# Substitutions in a minibinder against a Deinococcus PqqD family protein

Target, a PqqD family protein from Deinococcus: MTHPTEQQYTAIPSIVATDLEDELVLLDPATQQIFSLNASGRAVWLALPASETQLSQRLTEAFDVTAEQAREDVSGLLRRLTSAGLVRAG

Starting minibinder: MKKKKKSSEEKILEKILRKYYKKKYEKPELVPYDPEEAIQRIKKKIEEALKNKSDEKEVEKRIRRGYQLIEILMLLEELQKAKSQ

Backbone model:
Amino acid sequence: MTHPTEQQYTAIPSIVATDLEDELVLLDPATQQIFSLNASGRAVWLALPASETQLSQRLTEAFDVTAEQAREDVSGLLRRLTSAGLVRAG
Amino acid sequence: MKKKKKSSEEKILEKILRKYYKKKYEKPELVPYDPEEAIQRIKKKIEEALKNKSDEKEVEKRIRRGYQLIEILMLLEELQKAKSQ
């Protein structure tokens, strides 16, 4: 049957993302809230859907950061994105 | 004629070069954003592209993207005003 896999995260489809290269602007039309992701947060968003492991790897490939730090930072960002209604687990 | 195969030395060099080209890291951050501030940031990026021009086609692409973003943000700002009455 299905092998247990690492949790995937997905951008909420209604979120409008505008790429400014050094940052990403996110708009939630339902709440009319606007957010900014800095360059590393942008890299995380653009790699969705993905698991924490995949997102951490994307950061270490693009930025001068350790795998351990990237994993901690990805976990924290995903919690903030989920709390803001921008991303969902699944 | 030898088959071209990456040696362990070539793999090491490629790893070093990827590391050399990596961007400086800042912790990922999600920050709430004022639509007016977003517009100003886009205008600033357009100004920077014009000042630091090295390729007119690349500058024109950046201006085009910025104009599209400004139009979207202004529309959303108008919708926000209408909702708050």

Nothing here is measured in a lab: the structures are predicted, and each effect is called from how a model rates the interface.

## Variant 1

p.Tyr25Lys/p.Leu30Ile leaves predicted binding level with the parent, the best design so far, and is not kept. In the binder's loop, Tyr25 rests against target Ser40, Phe63 and Val65 and hydrogen-bonds to Asp73. Lysine gives these up, but the backbone of binder Lys24 gains a possibly compensating bond to target Asp64. On the binder's strand, Ile30 keeps target Phe35, Leu37 and Arg80, trading Leu81 and Leu86 for Leu77.

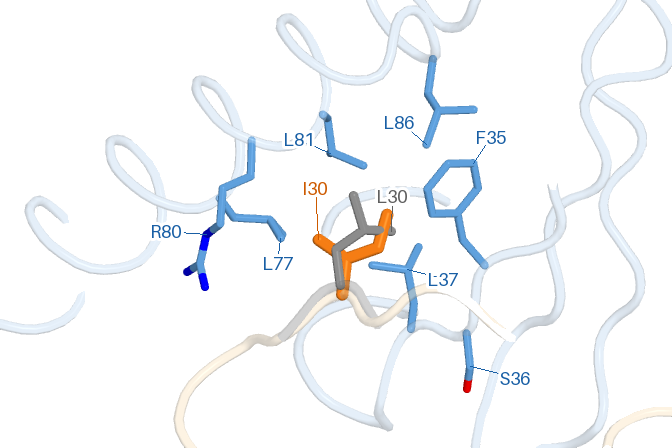
p.Leu30Ile, with the old side chain gray, the new one orange, and target residues including Phe35, Leu37, Leu77 and Leu81 blue. Only one of the repeated predictions is pictured each time, with dashes for its possible hydrogen bonds; the text counts only contacts that most of the models share.

## Variant 2

With p.Pro32Leu/p.Leu76Val, the model sees no real change in binding, so the parent stays. Strand residue Pro32 only grazes the target, whereas leucine lies against target Gln33 and Phe35. In the binder's third helix, Val76 keeps target Leu27 and adds Gln32. The extra contact brings no evident benefit.

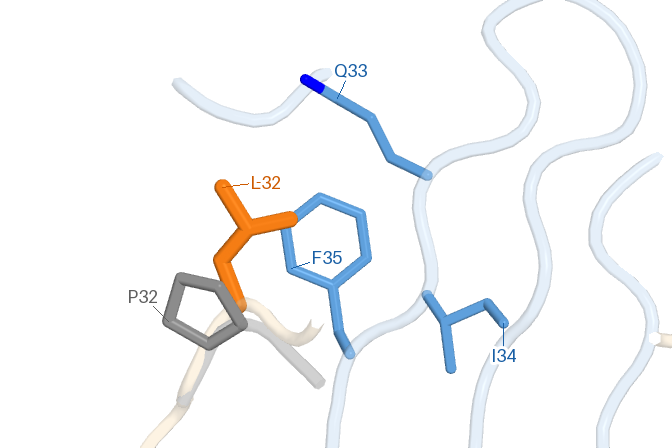
p.Pro32Leu beside target Gln33, Ile34 and Phe35.

## Variant 3

p.Glu26Pro is predicted to be neutral and is set aside. This binder loop position hydrogen-bonds to target Ser40 through its backbone. Proline preserves that bond and nestles against target Ser40 and Phe63, so the acidic side chain looks dispensable.

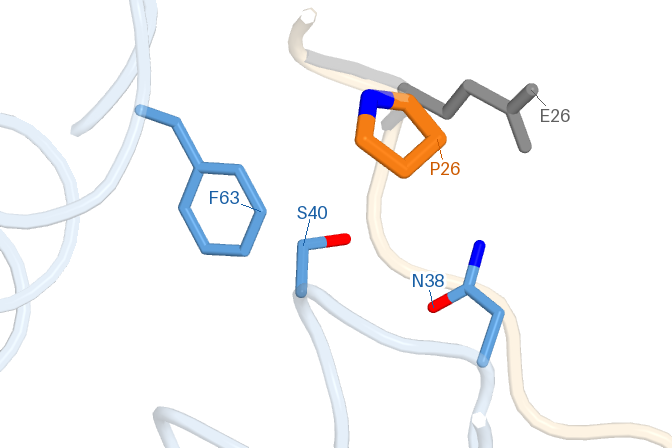
p.Glu26Pro near target Asn38, Ser40 and Phe63.

## Variant 4

p.Lys22Arg/p.Lys23Glu/p.Arg41His is about as likely to bind as the parent, by the model, and is dropped. Binder Arg22 keeps lysine's hold on target Thr60 through Asp64 and adds a hydrogen bond to the Phe63 backbone. Despite its reversed charge, binder Glu23 retains the backbone bonds to target Ala62 and Asp64. In the second helix, His41 replaces a salt bridge to target Glu23 with a hydrogen bond.

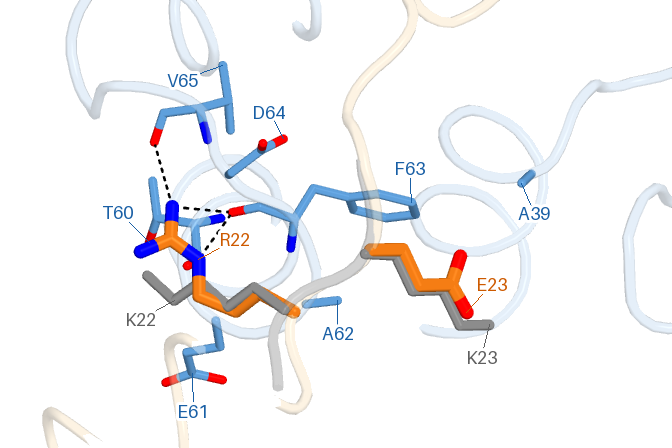
p.Lys22Arg/p.Lys23Glu along target Thr60 through Val65.

## Variant 5

p.Lys24Leu/p.Leu30His/p.Lys83Arg is predicted to impair binding severely and is discarded. The model cannot place this binder reliably, leaving only the old contacts to read. Binder Lys24 and Lys83 merely brush the target, while Leu30 sits among target Phe35, Leu37, Leu81 and Leu86. A polar histidine in that greasy pocket is a plausible cause, though the substitutions are not separated.

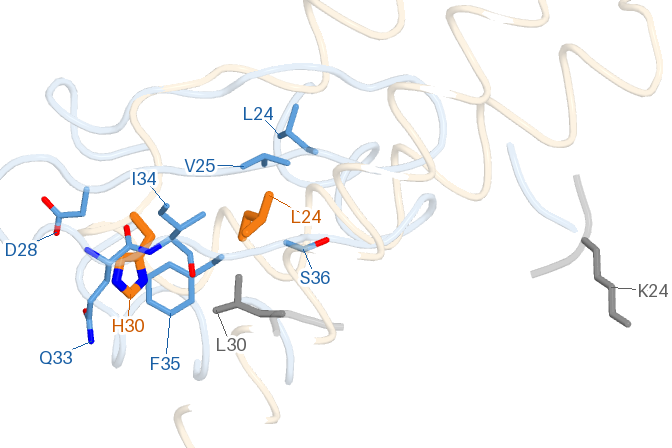
p.Leu30His and p.Lys24Leu, with the variant laid onto the parent's pose, near target Leu24, Val25, Ile34 and Phe35.

## Variant 6

Predicted binding holds steady with p.Lys22Met/p.Glu26Leu/p.Gln80Leu, which is not adopted. Binder Met22 stays against target Ala62 and Phe63 but loses the hydrogen bond to Thr60. Binder Leu26 keeps its backbone bond to target Ser40, and Leu80, in the third helix, lets go of target Gln32. The lost contacts appear to matter little.

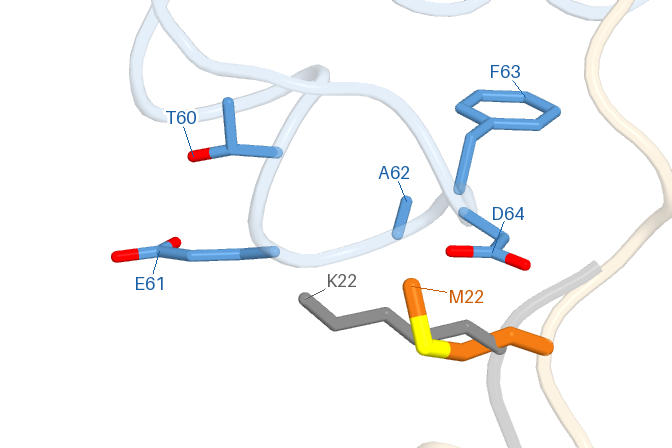
p.Lys22Met beside target Thr60 through Asp64.

## Variant 7

p.Lys45Phe/p.Glu58Arg is predicted to improve binding and becomes the parent. In the binder's second helix, Phe45 exchanges a salt bridge to target Asp22 for packing against Leu20 and Glu21, while binder Arg41 takes up Asp22. In the third helix, Arg58 makes no lasting contact but removes a negative charge from beside target Glu21. Added nonpolar contact and relieved repulsion could both help on this acidic loop, and neither is tested alone.

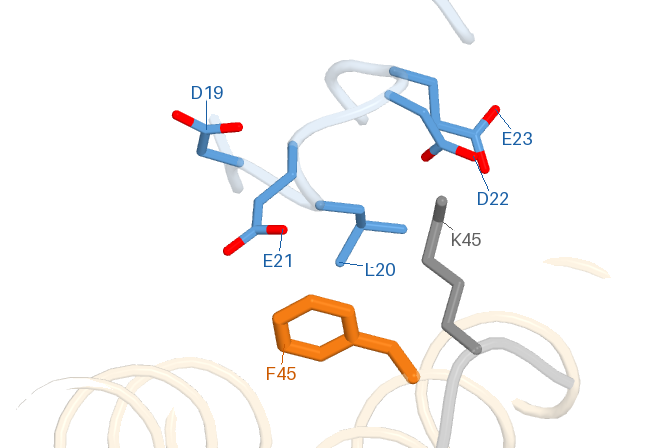
p.Lys45Phe beside the target stretch from Asp19 to Glu23.

## Variant 8

p.Lys15Asn makes no appreciable difference to predicted binding, and the parent stands. Neither side chain at this site in the binder's first helix engages the target. Binder Ile42 loses contact with target Leu20, at no apparent cost.

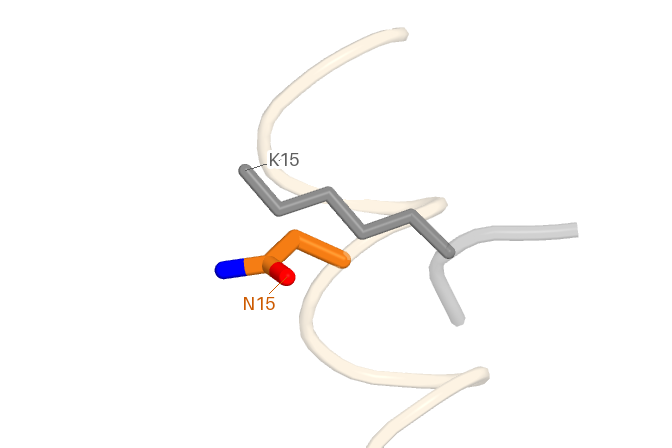
p.Lys15Asn, with the parent laid onto the new pose and no target residue close enough to draw.

## Variant 9

By the model, p.Lys23Leu/p.Lys24Val is far less likely to bind, and it is discarded. No dependable arrangement of the complex emerges. In the parent, binder Lys23 makes backbone bonds to target Ala62 and Asp64, and Lys24 only skims target Phe63. These contacts do not explain the loss, since position 23 tolerates glutamate in variant 4. Variant 5 also puts a hydrophobic residue at 24, so that change may disturb the loop, but it is never isolated.

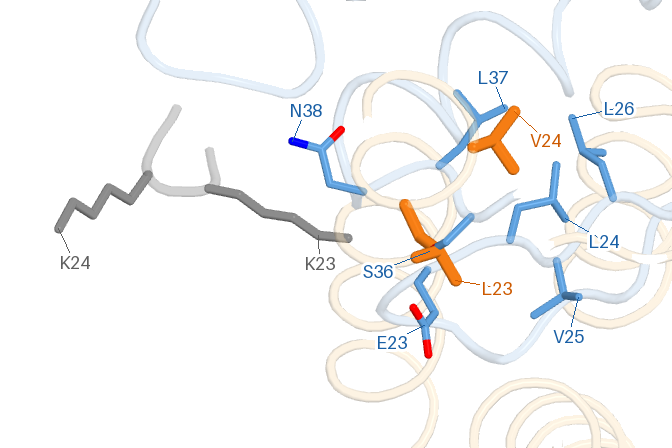
p.Lys23Leu/p.Lys24Val, with the variant laid onto the parent's pose, near target Glu23 through Leu26 and Ser36 through Asn38.

## Variant 10

p.Arg62Met is predicted neither to improve nor to impair binding, and is not kept. In the binder's third helix, methionine still leans on target Glu21 but cannot form arginine's salt bridge. That ion pair seems optional.

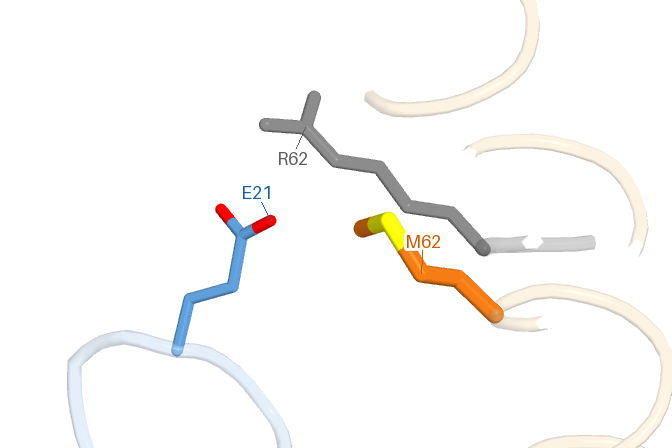
p.Arg62Met next to target Glu21.

## Variant 11

The model rates p.Lys27Pro on a par with the parent, which remains. Proline keeps the binder loop's backbone bond to target Asn38 and removes a positive charge near target Arg80. That repulsion is probably weak, as a flexible lysine can turn away.

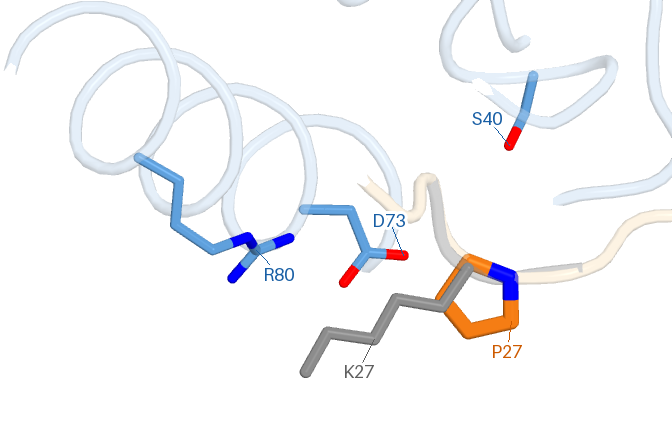
p.Lys27Pro near target Ser40, Asp73 and Arg80.

## Variant 12

p.Tyr25Ile/p.Pro28His is predicted to impair binding sharply and is dropped. Binder Ile25 retains tyrosine's packing but not its hydrogen bond to target Asp73. Binder Pro28 fits against target Ser40, Asp73 and Leu77, whereas histidine leaves that site and only grazes Asn38. Backbone bonds from binder Lys23 to target Ala62 and from binder Glu29 to target Asn38 also weaken or break. Since variant 1 loses the Asp73 bond harmlessly, replacing the compact, rigid proline is the likelier cause.

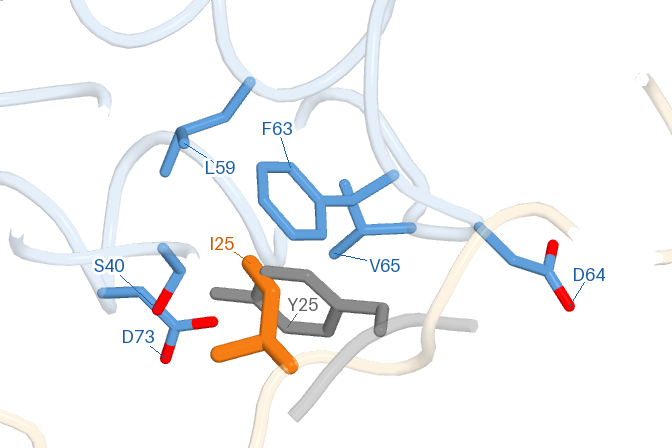
p.Tyr25Ile among target Ser40, Phe63, Val65 and Asp73.

## Variant 13

p.Glu26His/p.Arg65Asn leaves predicted binding unchanged and is set aside. Binder His26 keeps the backbone bond to target Ser40, as proline and leucine do. In the third helix, Arg65 has no persistent partner in this parent, and asparagine only brushes target Thr18.

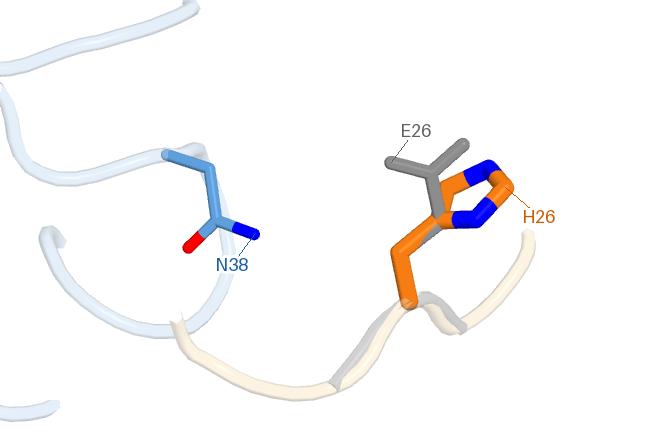
p.Glu26His near target Asn38.

## Variant 14

p.Lys15Asn/p.Tyr33Leu/p.Gln40Glu is more likely to bind, by the model, and all three substitutions carry forward. Just past the binder's strand, Leu33 loses target Val25 but keeps Ile34, Phe35 and Ser36, including the backbone bond to Ile34. Binder Pro32 settles against target Phe35, while binder Arg41 releases target Leu20 and Asp22. The smaller leucine may seat the strand better. Asn15, neutral alone, and Glu40 in the second helix stay clear of the target, though their contribution cannot be excluded.

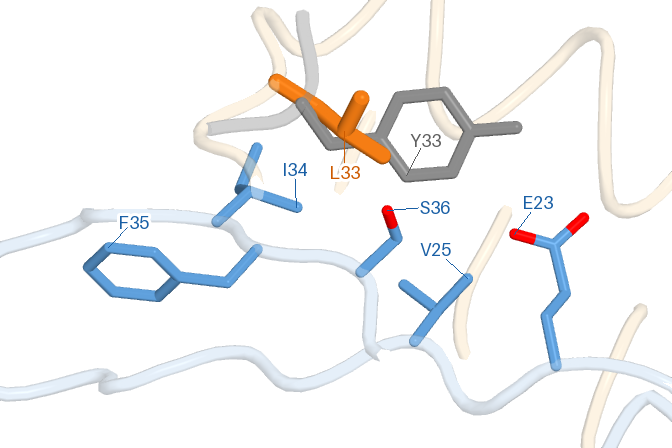
p.Tyr33Leu beside target Val25, Ile34, Phe35 and Ser36.

## Variant 15

No shift in binding is predicted for p.Glu29Ile/p.Arg65Asn/p.Leu76Tyr, so the parent is retained. Loop residue Ile29 keeps glutamate's backbone bonds to target Asn38. Binder Asn65 forfeits a hydrogen bond to the backbone of target Ala17, and binder Tyr76 reaches target Leu27 as well as Gln32. These changes may be minor or may cancel.

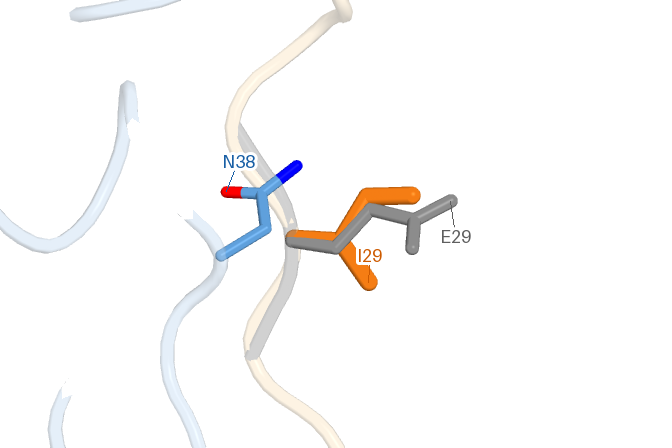
p.Glu29Ile next to target Asn38.

## Variant 16

p.Tyr25Lys alone is predicted to be neutral and is not adopted. Lysine leaves target Ser40, Phe63, Val65 and Asp73 for Asp64. Binder Lys23 takes over the hydrogen bond to target Thr60 from Lys22, and binder Lys24 bonds to the backbone of target Asp64. As in variant 1, the loop seems to find an equivalent grip.

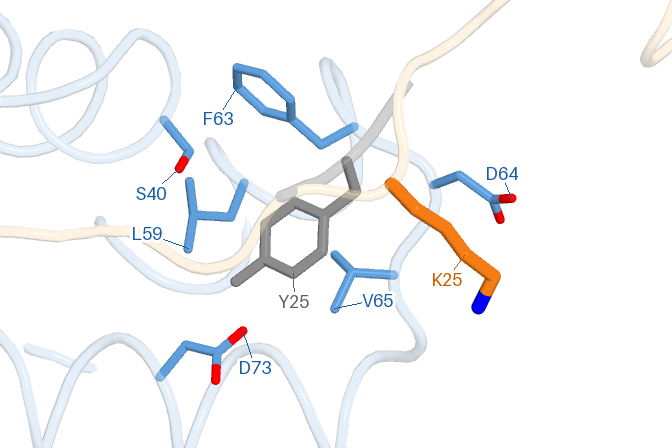
p.Tyr25Lys near target Ser40, Phe63, Asp64, Val65 and Asp73.

## Variant 17

p.Leu30Asp makes binding far less likely, by the model, and is discarded. The binder no longer has a trustworthy placement. Its Leu30 fills the pocket formed by target Phe35, Leu37, Arg80, Leu81 and Leu86, and burying a carboxylate there is probably costly even with arginine nearby. Together with the isoleucine and histidine variants, this single substitution points to a hydrophobic anchor.

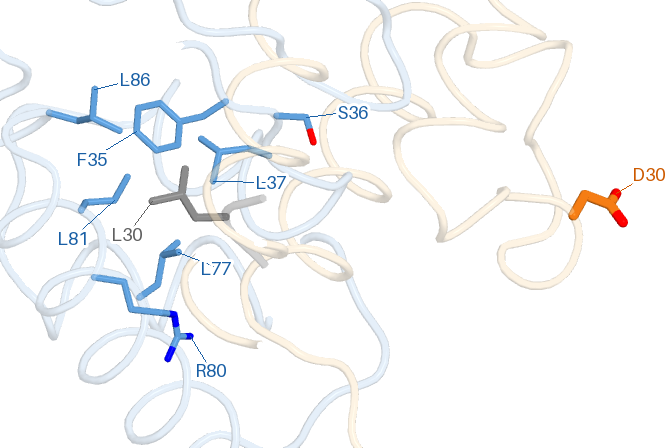
p.Leu30Asp, with the variant laid onto the parent's pose, among target Phe35, Leu37, Arg80, Leu81 and Leu86.

## Variant 18

Binding is predicted to improve with p.Glu29Asp, which becomes the parent. Aspartate keeps the binder loop's backbone bonds to target Asn38 and adds a salt bridge to target Arg80, which also bonds to the backbone of binder Leu30. Neither glutamate nor isoleucine forms this bridge, so the shorter acid probably puts its charge at the right distance.

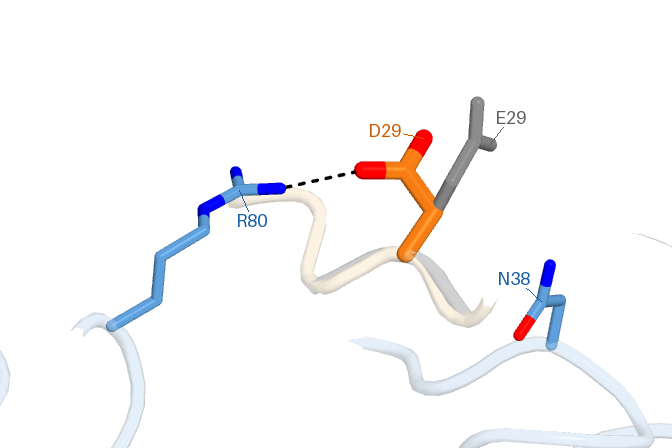
p.Glu29Asp with target Asn38 and Arg80.

## Variant 19

For p.Tyr25Pro the model predicts binding much like the parent's, and it is not kept. Proline abandons tyrosine's contacts and rests against target Asp64. Binder Lys23 again bonds to target Thr60, and binder Lys24 to target Asp64, suggesting the same loop adjustment seen with lysine.

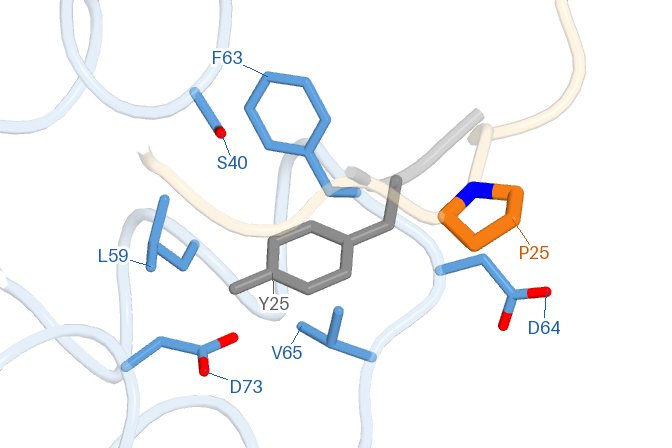
p.Tyr25Pro near target Ser40, Phe63, Asp64, Val65 and Asp73.

## The final design

The best design is variant 18, carrying p.Lys15Asn/p.Glu29Asp/p.Tyr33Leu/p.Gln40Glu/p.Lys45Phe/p.Glu58Arg. By the model, it is far more likely to bind than the start, and its interface is predicted with confidence.

Final sequence: MKKKKKSSEEKILENILRKYYKKKYEKPDLVPLDPEEAIERIKKFIEEALKNKSDEKRVEKRIRRGYQLIEILMLLEELQKAKSQ

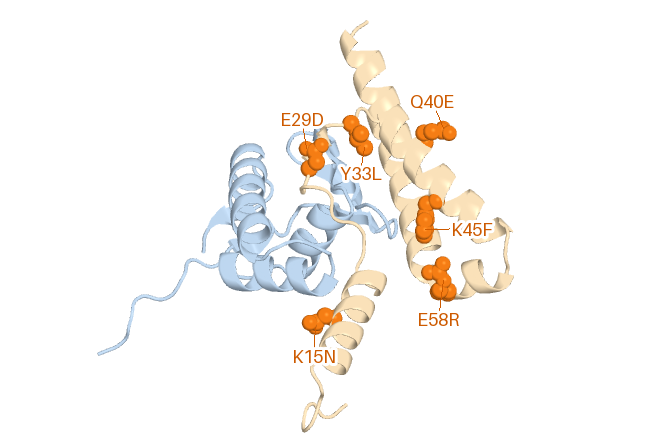
The final complex, with the target pale blue, the binder pale orange and the side chains that differ from the start as orange spheres.

## What this target wants

The predictions favor an extended binder segment, residues 22 to 33, whose backbone hydrogen-bonds to target Ala62, Asp64, Ser40, Asn38, Ser36 and Ile34. Its clearest side-chain requirement is an aliphatic residue, leucine or isoleucine, at binder position 30, in the pocket by target Phe35 and Leu37. Next to it they favor aspartate at 29, paired with target Arg80, and probably proline at 28, against target Leu77. Leucine at 33 is part of a favorable combination.

Facing the target's acidic loop, Asp19 to Glu23, the predictions favor binder helices that combine nonpolar and basic side chains. In the final design, binder Ile42 and Phe45 cover target Leu20, while binder Arg41, Arg58 and Arg62 pair with the surrounding acids, although Arg62 is individually replaceable. Binder positions 22, 25, 26, 27, 65 and 76 accept varied side chains.

The predictions argue most firmly against a polar or charged residue at binder position 30. With less certainty, because these changes never occur alone, they also disfavor histidine at 28, hydrophobic residues at 24, and an acid at 58 beside target Glu21.